Recognition of a transketolase-like protein by a minibinder

The target was a transketolase-like TK C-terminal-containing protein from Mesomycoplasma ovipneumoniae, modelled with this sequence: MDSAYYIYKTELAKINILASGSEVGLAKKLIDKLAQNQIFANLISVPILQNLVENSLLIKKLELQKLPIFAIEASNDPLWFKLATVQKFSGHFASGFGESAPGDIVYELKGFNVDYLFEKVLKFLENK

The starting design was a minibinder of 81 residues: SVEEARRYAGLENFDALEDDPDVNGMLYYDPETGELVIVFGNGKEVRLPKEDDPTVTARRAAEIVQRAERRRAEREARAAA

Predicted starting complex, target first:
């Protein structure tokens, strides 16, 4: 299993969306909403974050330096932020130390829903 | 030390932004200074000093972002109650 790989790629992409684990499904829904608004994105699955951020050849192979990076994970792993060394970076991550949020309602209140993430991506892309 | 004061100043600038609704924006390295720049949705910026090990800067940025998102989630939870 690769540490990171494309699930969906298009030459029209304006952004690379990176997700791991259970957030891959959420990211796919986000990409569908972005596309409905004429904003196209690649989707990259990141099963093993540490191996991605430590592997400059993989980063180059995935061409992560070419487009802004937006990462989604319901965890507080700071390694995601090392991707700012590669390209303009943003994301949405868990808000508490070691916190495991039960239930779908709490998950969505913490911003893990398509509408909130869509607005966050729009604000990210509007920055210079 | 001067380095410690700069780190605390970064946290102080972040605390000043905690009450804004547009907390998380964009992160990038300034190619001229080597600083990590965090641009929030309200246009305010926090600059983290250049470090030889980018893991140090990444941990600091994560603390800032995590704190902002926790404050936002708490505000929204109170508003929903």
């Amino acid at each position: 299993m690769d540490s990171a790989y494309y699930i969906y790629k298009t030459e029209l992409a304006k952004i690379n969306i990176l997700a791991s684990g259970s957030e891959v499904g959420l990211a796919k829904k986000l990409i569908d909403k972005l596309a409905q608004n004429q904003i196209f994105a690649n989707l990259i699955s990141v099963p093993i974050l540490q191996n991605l951020v430590e592997n400059s050849l993989l980063i180059k192979k995935l061409e992560l330096q070419k487009l802004p990076i937006f990462a989604i994970e319901a965890s507080n792993d700071p390694l995601w932020f090392k991707l700012a060394t590669v390209q303009k970076f943003s994301g949405h991550f868990a808000s508490g130390f070691g916190e495991s949020a039960p239930g779908d309602i709490v998950y969505e209140l913490k911003g893990f829903n398509v509408d909130y993430l869509f607005e966050k991506v729009l604000k990210f892309l509007e920055n210079k | 030390s001067v380095e410690e004061a700069r780190r605390y100043a970064g946290l102080e600038n972040f605390d000043a932004l905690e009450d804004d609704p547009d907390v998380n924006g964009m992160l990038y390295y300034d190619p001229e200074t080597g600083e990590l720049v965090i641009v929030f949705g309200n246009g305010k910026e926090v600059r983290l000093p250049k470090e030889d090990d980018p893991t140090v800067t990444a941990r600091r940025a994560a603390e800032i972002v995590q704190r902002a998102e926790r404050r936002r989630a708490e505000r929204e939870a109170r508003a929903a109650a």

The binder's first strand paired with the target strand at F89, while its second helix lay against target P78, F81 and K82. A binder loop and the later turns of that helix reached a target helix bearing Y116, K120 and K123. All structures and binding outcomes described here were computed, not measured. Each candidate was made by mutating the reference, the best binder up to that point.

The first candidate, A58G, altered a helix alanine that rested on target F81 and K82. Predicted binding was far weaker, and no reliable bound arrangement emerged. Glycine probably cost both a close-fitting methyl group and some helix stability.

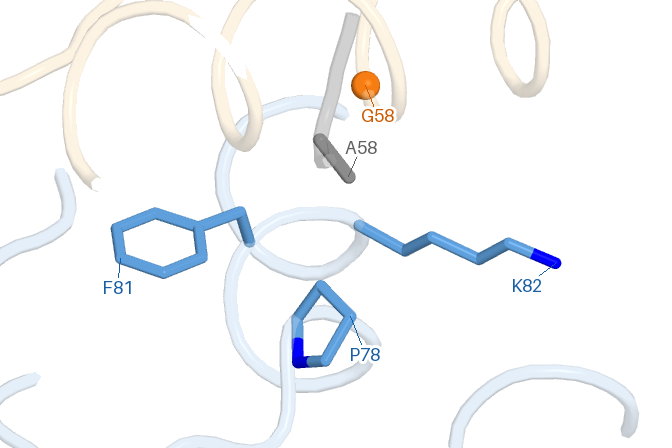
A58G is shown with the old side chain in gray, the new residue in orange, and target P78, F81 and K82 in blue. Only one of the repeated predictions is pictured each time, with dashes for its possible hydrogen bonds; some don't hold up in repeat predictions, and the text doesn't count them.

R72L replaced a helix arginine that lay against target Y116 and hydrogen-bonded to it. Predicted binding was about the same, so the reference stood. The leucine found no lasting partner and binder E69 left target S95, which suggested that these contacts contributed little.

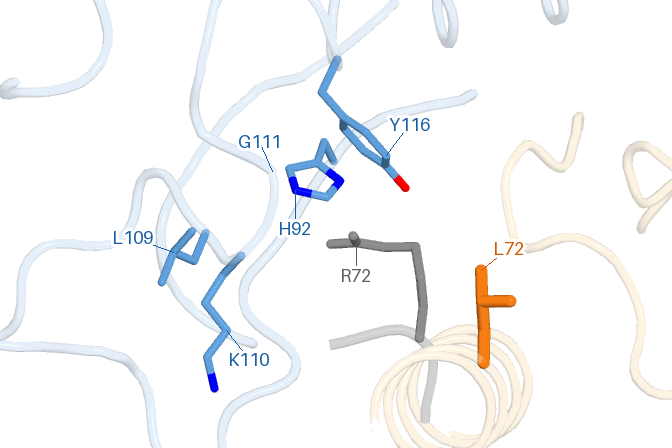
R72L is shown near target H92, K110 and Y116.

L27A shortened a strand leucine that touched target F81 and F89 and shared a backbone hydrogen bond with the latter. This candidate was predicted to bind worse. Alanine kept the bond but not the packing, and binder E69 lost its salt bridge to target K120. Strand pairing apparently needed the support of a buried hydrophobic side chain.

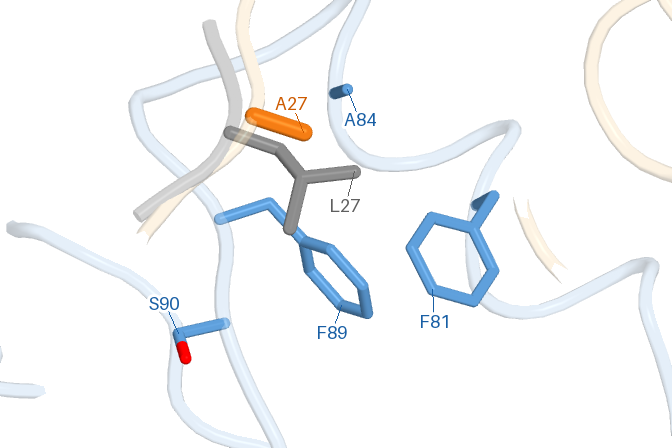
L27A is shown beside target F81, A84 and F89.

L27Y changed the same leucine, together with P54G at a helix proline that grazed target K82 and T85. The pair was expected to hurt greatly and gave no credible complex. Tyrosine may have crowded the site, or glycine may have loosened the helix.

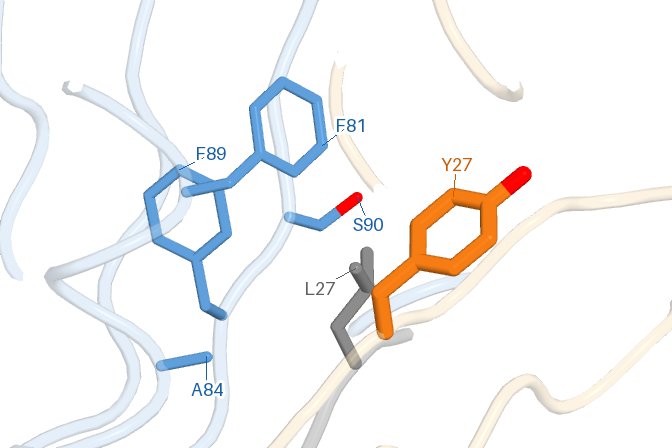
L27Y is overlaid on the reference pose beside target F81 and F89.

A79R, near the end of the second helix, replaced an alanine with no regular target contact. The candidate was predicted to bind better and became the reference. The arginine also stayed clear of the target, although binder M26 gained contact with target K128. The contacts offered no direct explanation.

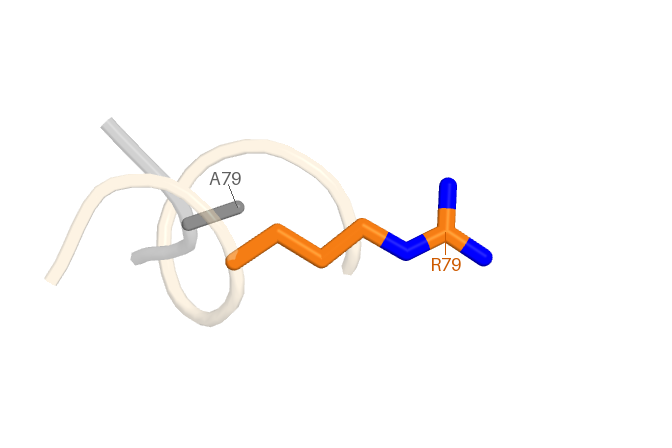
A79R is shown with no target residue close enough to draw.

T55K and A58R changed a helix threonine hydrogen-bonded to target K82 and the alanine against target F81 and K82. Predicted binding was much weaker, and the binder could not be placed with confidence. Long cationic side chains may have been repelled by the lysine or simply lacked room.

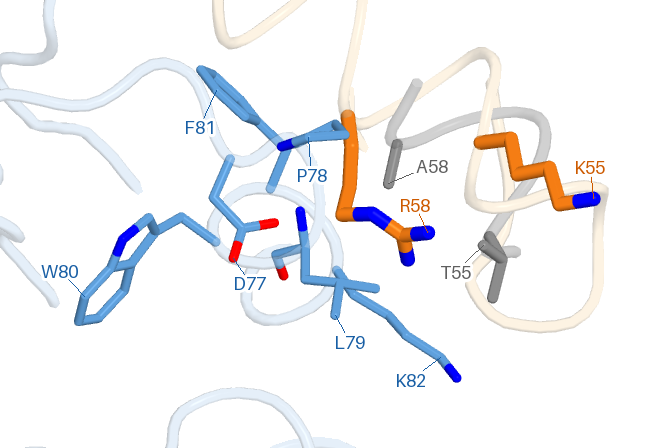
T55K and A58R are overlaid on the reference pose near target P78, F81 and K82.

M26L altered a strand methionine lying among target K88, F124, N127 and K128, while R59L altered a helix arginine on target P78. The candidate was expected to be a far weaker binder. Yet both leucines kept those partners, and binder T55 gained packing on target K82 as binder A61 left target F81. These small differences did not account for so large a loss.

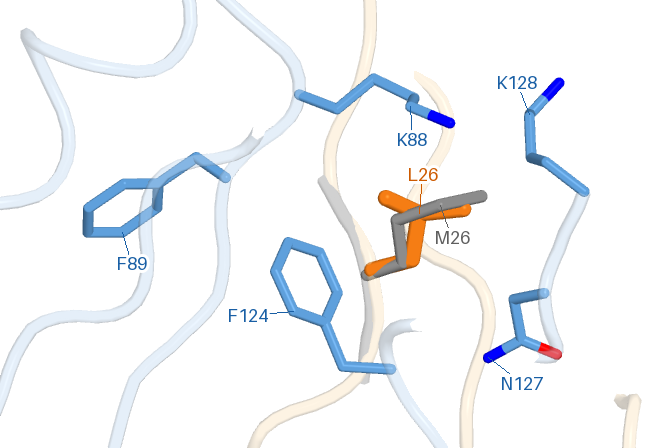
M26L is shown among target K88, F124, N127 and K128.

A58M, R59A, A61D and R72K all fell in the second helix. The first three positions had covered target P78, F81 and K82, and R72 had hydrogen-bonded to target Y116. The combination was predicted to bind far worse, with no dependable pose. A carboxylate against the ring of target F81 was one plausible cause.

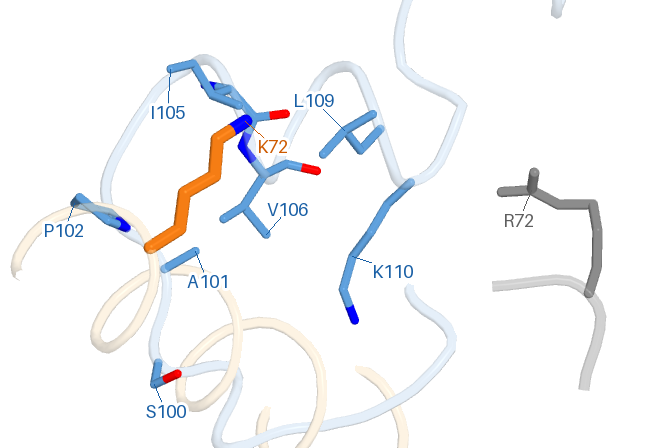
R72K is overlaid on the reference pose near target I105, L109 and K110.

T55W, A58M, A61G and A62L reshaped the helix face that met target P78, F81 and K82. Predicted binding was far weaker. The tryptophan reached target P78 and L79, the methionine added target P78, and the leucine added target N76 and F93, while the glycine only brushed target F81. The binder shifted and its M26 left target K128, suggesting that the extra bulk had displaced a closely seated helix.

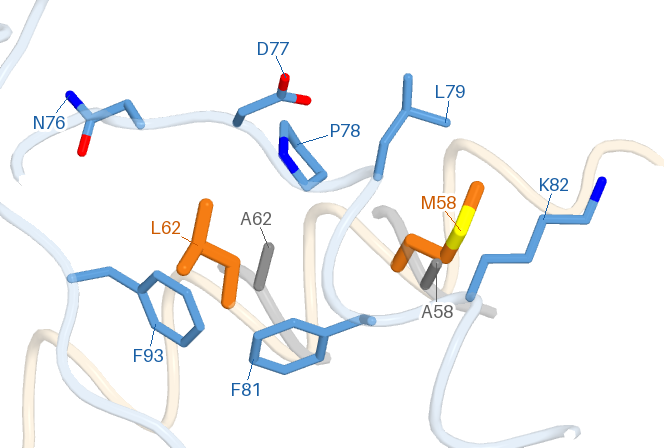
A58M and A62L are shown against target N76, P78, F81, K82 and F93.

F14E and N24S changed two loop residues, a phenylalanine without a steady target partner and an asparagine touching target K120 and K123. Together they were expected to help, and both were carried forward. The serine stayed on target K120, and the glutamate remained off the interface. Binder Q66 and R70 gained contact with target N76 and S95, respectively, while binder A61 left target F81. The smaller serine may have let the binder settle differently, but neither mutation was tested alone.

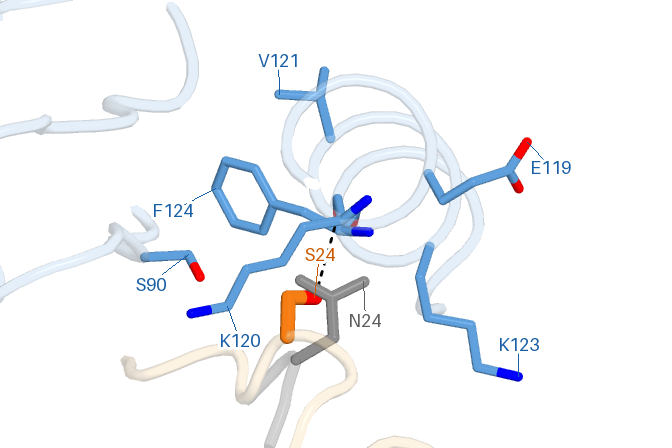
N24S is shown near target S90, K120 and K123.

Another candidate combined D20W, L27F, T55M and E69Q. The loop aspartate had no lasting contact, the leucine lay on target F81 and F89, the threonine bonded to target K82, and the glutamate touched target H92 and paired with K120. It was predicted to bind much worse. Tryptophan found no partner, phenylalanine kept the leucine's contacts, and methionine lay on target P78, L79 and K82. Binder S24 gained hydrogen bonds, but the polar links from positions 55 and 69 disappeared, which may have outweighed the gains.

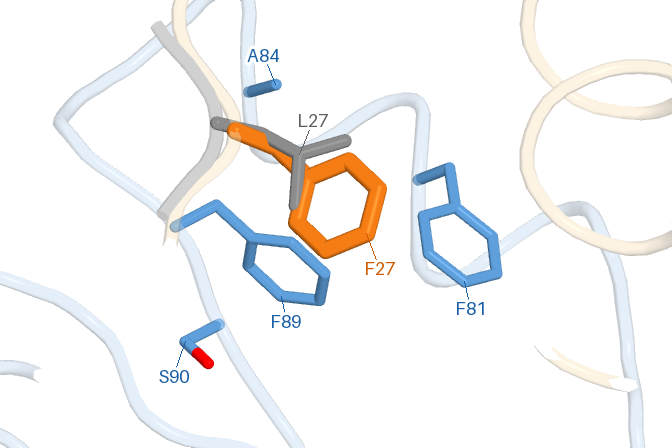
L27F is shown beside target F81, A84 and F89.

M26S, G41Q, A62Y and E69M came together. The methionine had touched target K88, F124 and N127, the loop glycine had skimmed target K123, the alanine had sat on target P78 and F81, and the glutamate had met target H92 and K120. The set was expected to hurt severely and yielded no trustworthy pose. Lost packing at position 26 and crowding at 62 were both possible reasons.

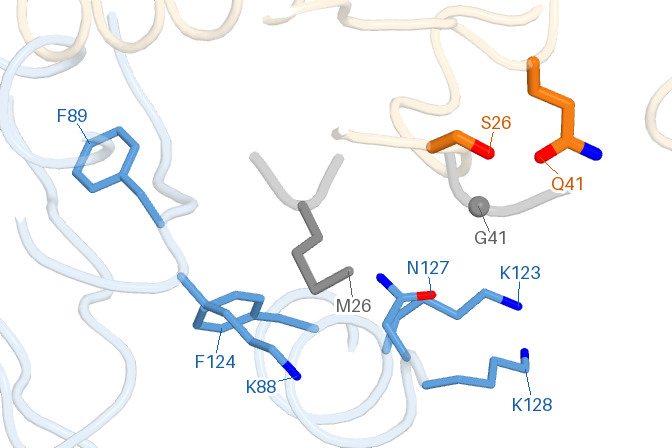
M26S and G41Q are overlaid on the reference pose near target K88, K123 and F124.

D22T and G25P in the loop were combined with Y29L and L36I in the strands. The aspartate by then had no steady partner, the glycine backbone bonded to target S90, the tyrosine covered target A84 and T85, and the leucine scarcely reached target A84. Predicted binding was stronger, and this candidate became the reference. Threonine nestled against target Y116, E119 and K123, hydrogen-bonding to the lysine, and proline kept the bond to target S90. Binder L29 formed a backbone hydrogen bond with target A84, while I36 took over the tyrosine's packing. Binder D20, P21 and S24 also gained interactions with the target helix, although some packing elsewhere was lost. Proline may have stiffened the loop in a useful shape, but the credit belonged to the set.

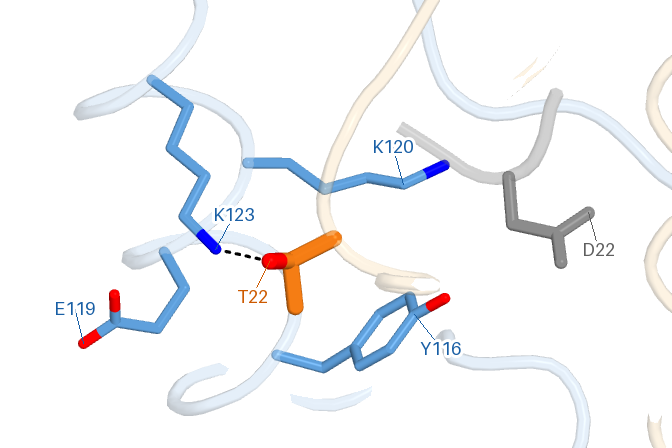
D22T is shown near target Y116, E119 and K123, with the earlier binder overlaid on the new pose.

V23A trimmed a loop valine in glancing contact with target K123, and L27I altered the leucine on target F81. The candidate was expected to be a weaker binder. Alanine lightly touched target K120 and K123, and isoleucine kept the strand bond while contacting target F81, A84 and F89. However, binder P21 and I36 lost their packing on target Y116 and T85, so either mutation may have disturbed its neighbours.

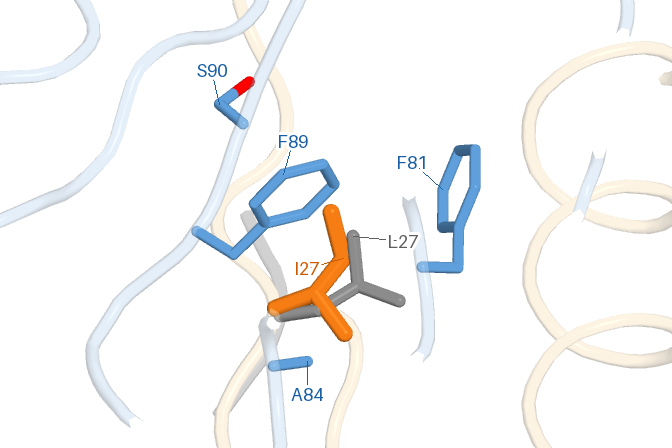
L27I is shown beside target F81, A84 and F89.

S24Q, M26H, I36E and A62E replaced the serine bonded to target K120 and the nonpolar residues on target K88 and F124, A84 and T85, and P78 and F81, respectively. The candidate was predicted to bind far worse, and no convincing complex formed. Burying charged or polar groups in these spots probably cost more in lost hydration than it returned.

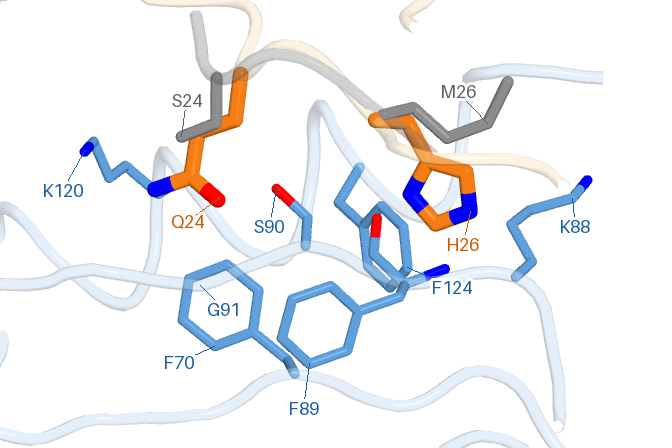
M26H and S24Q are overlaid on the reference pose near target K88, K120 and F124.

N13P changed an asparagine in the first helix that had no persistent target contact. Predicted binding was essentially unchanged, and the mutation was not kept. Proline likewise stayed off the target, which probably explained the tolerance, although binder T22 lost its packing on target K123.

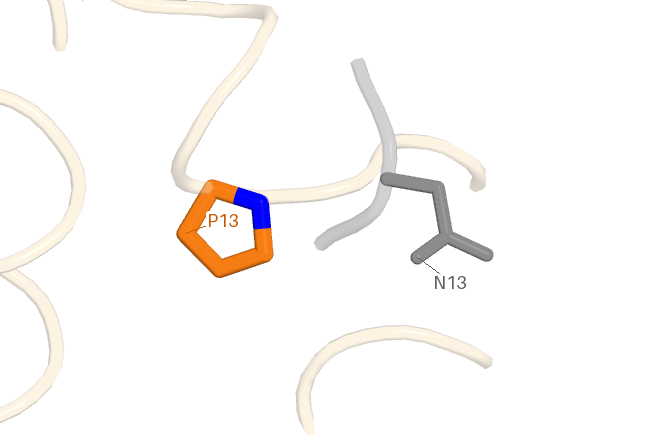
N13P is shown with the earlier binder overlaid on the new pose and no target residue near enough to draw.

The best design carried F14E, D22T, N24S, G25P, Y29L, L36I and A79R, and was predicted to bind far better than the start, with a confidently modelled interface: SVEEARRYAGLENEDALEDDPTVSPMLYLDPETGEIVIVFGNGKEVRLPKEDDPTVTARRAAEIVQRAERRRAEREARRAA

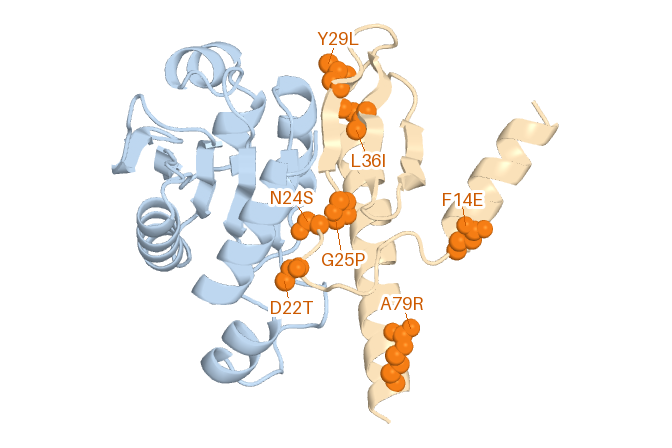
The final complex is shown with the target in pale blue, the binder in pale orange and the mutated side chains as orange spheres.

The predictions favored a binder with backbone hydrogen bonds to target F89 and A84, supported by hydrophobic side chains: M26 on target K88 and F124, L27 on target F81, and I36 on target A84 and T85. Every candidate that replaced binder L27 was predicted to bind worse, though only alanine was tested alone. Against target P78, F81 and K82, the favored helix kept small alanines at 58, 61 and 62, flanked by a hydrogen-bonding T55 and by R59 and V65. The favored loop offered the compact polar residues D20, T22 and S24 to target K120 and K123, with P25 at target S90. The predictions argued against glycine at binder position 58 and, on the evidence of combined mutations, against adding bulk or charge to the alanine face or polarity to the hydrophobic strand positions.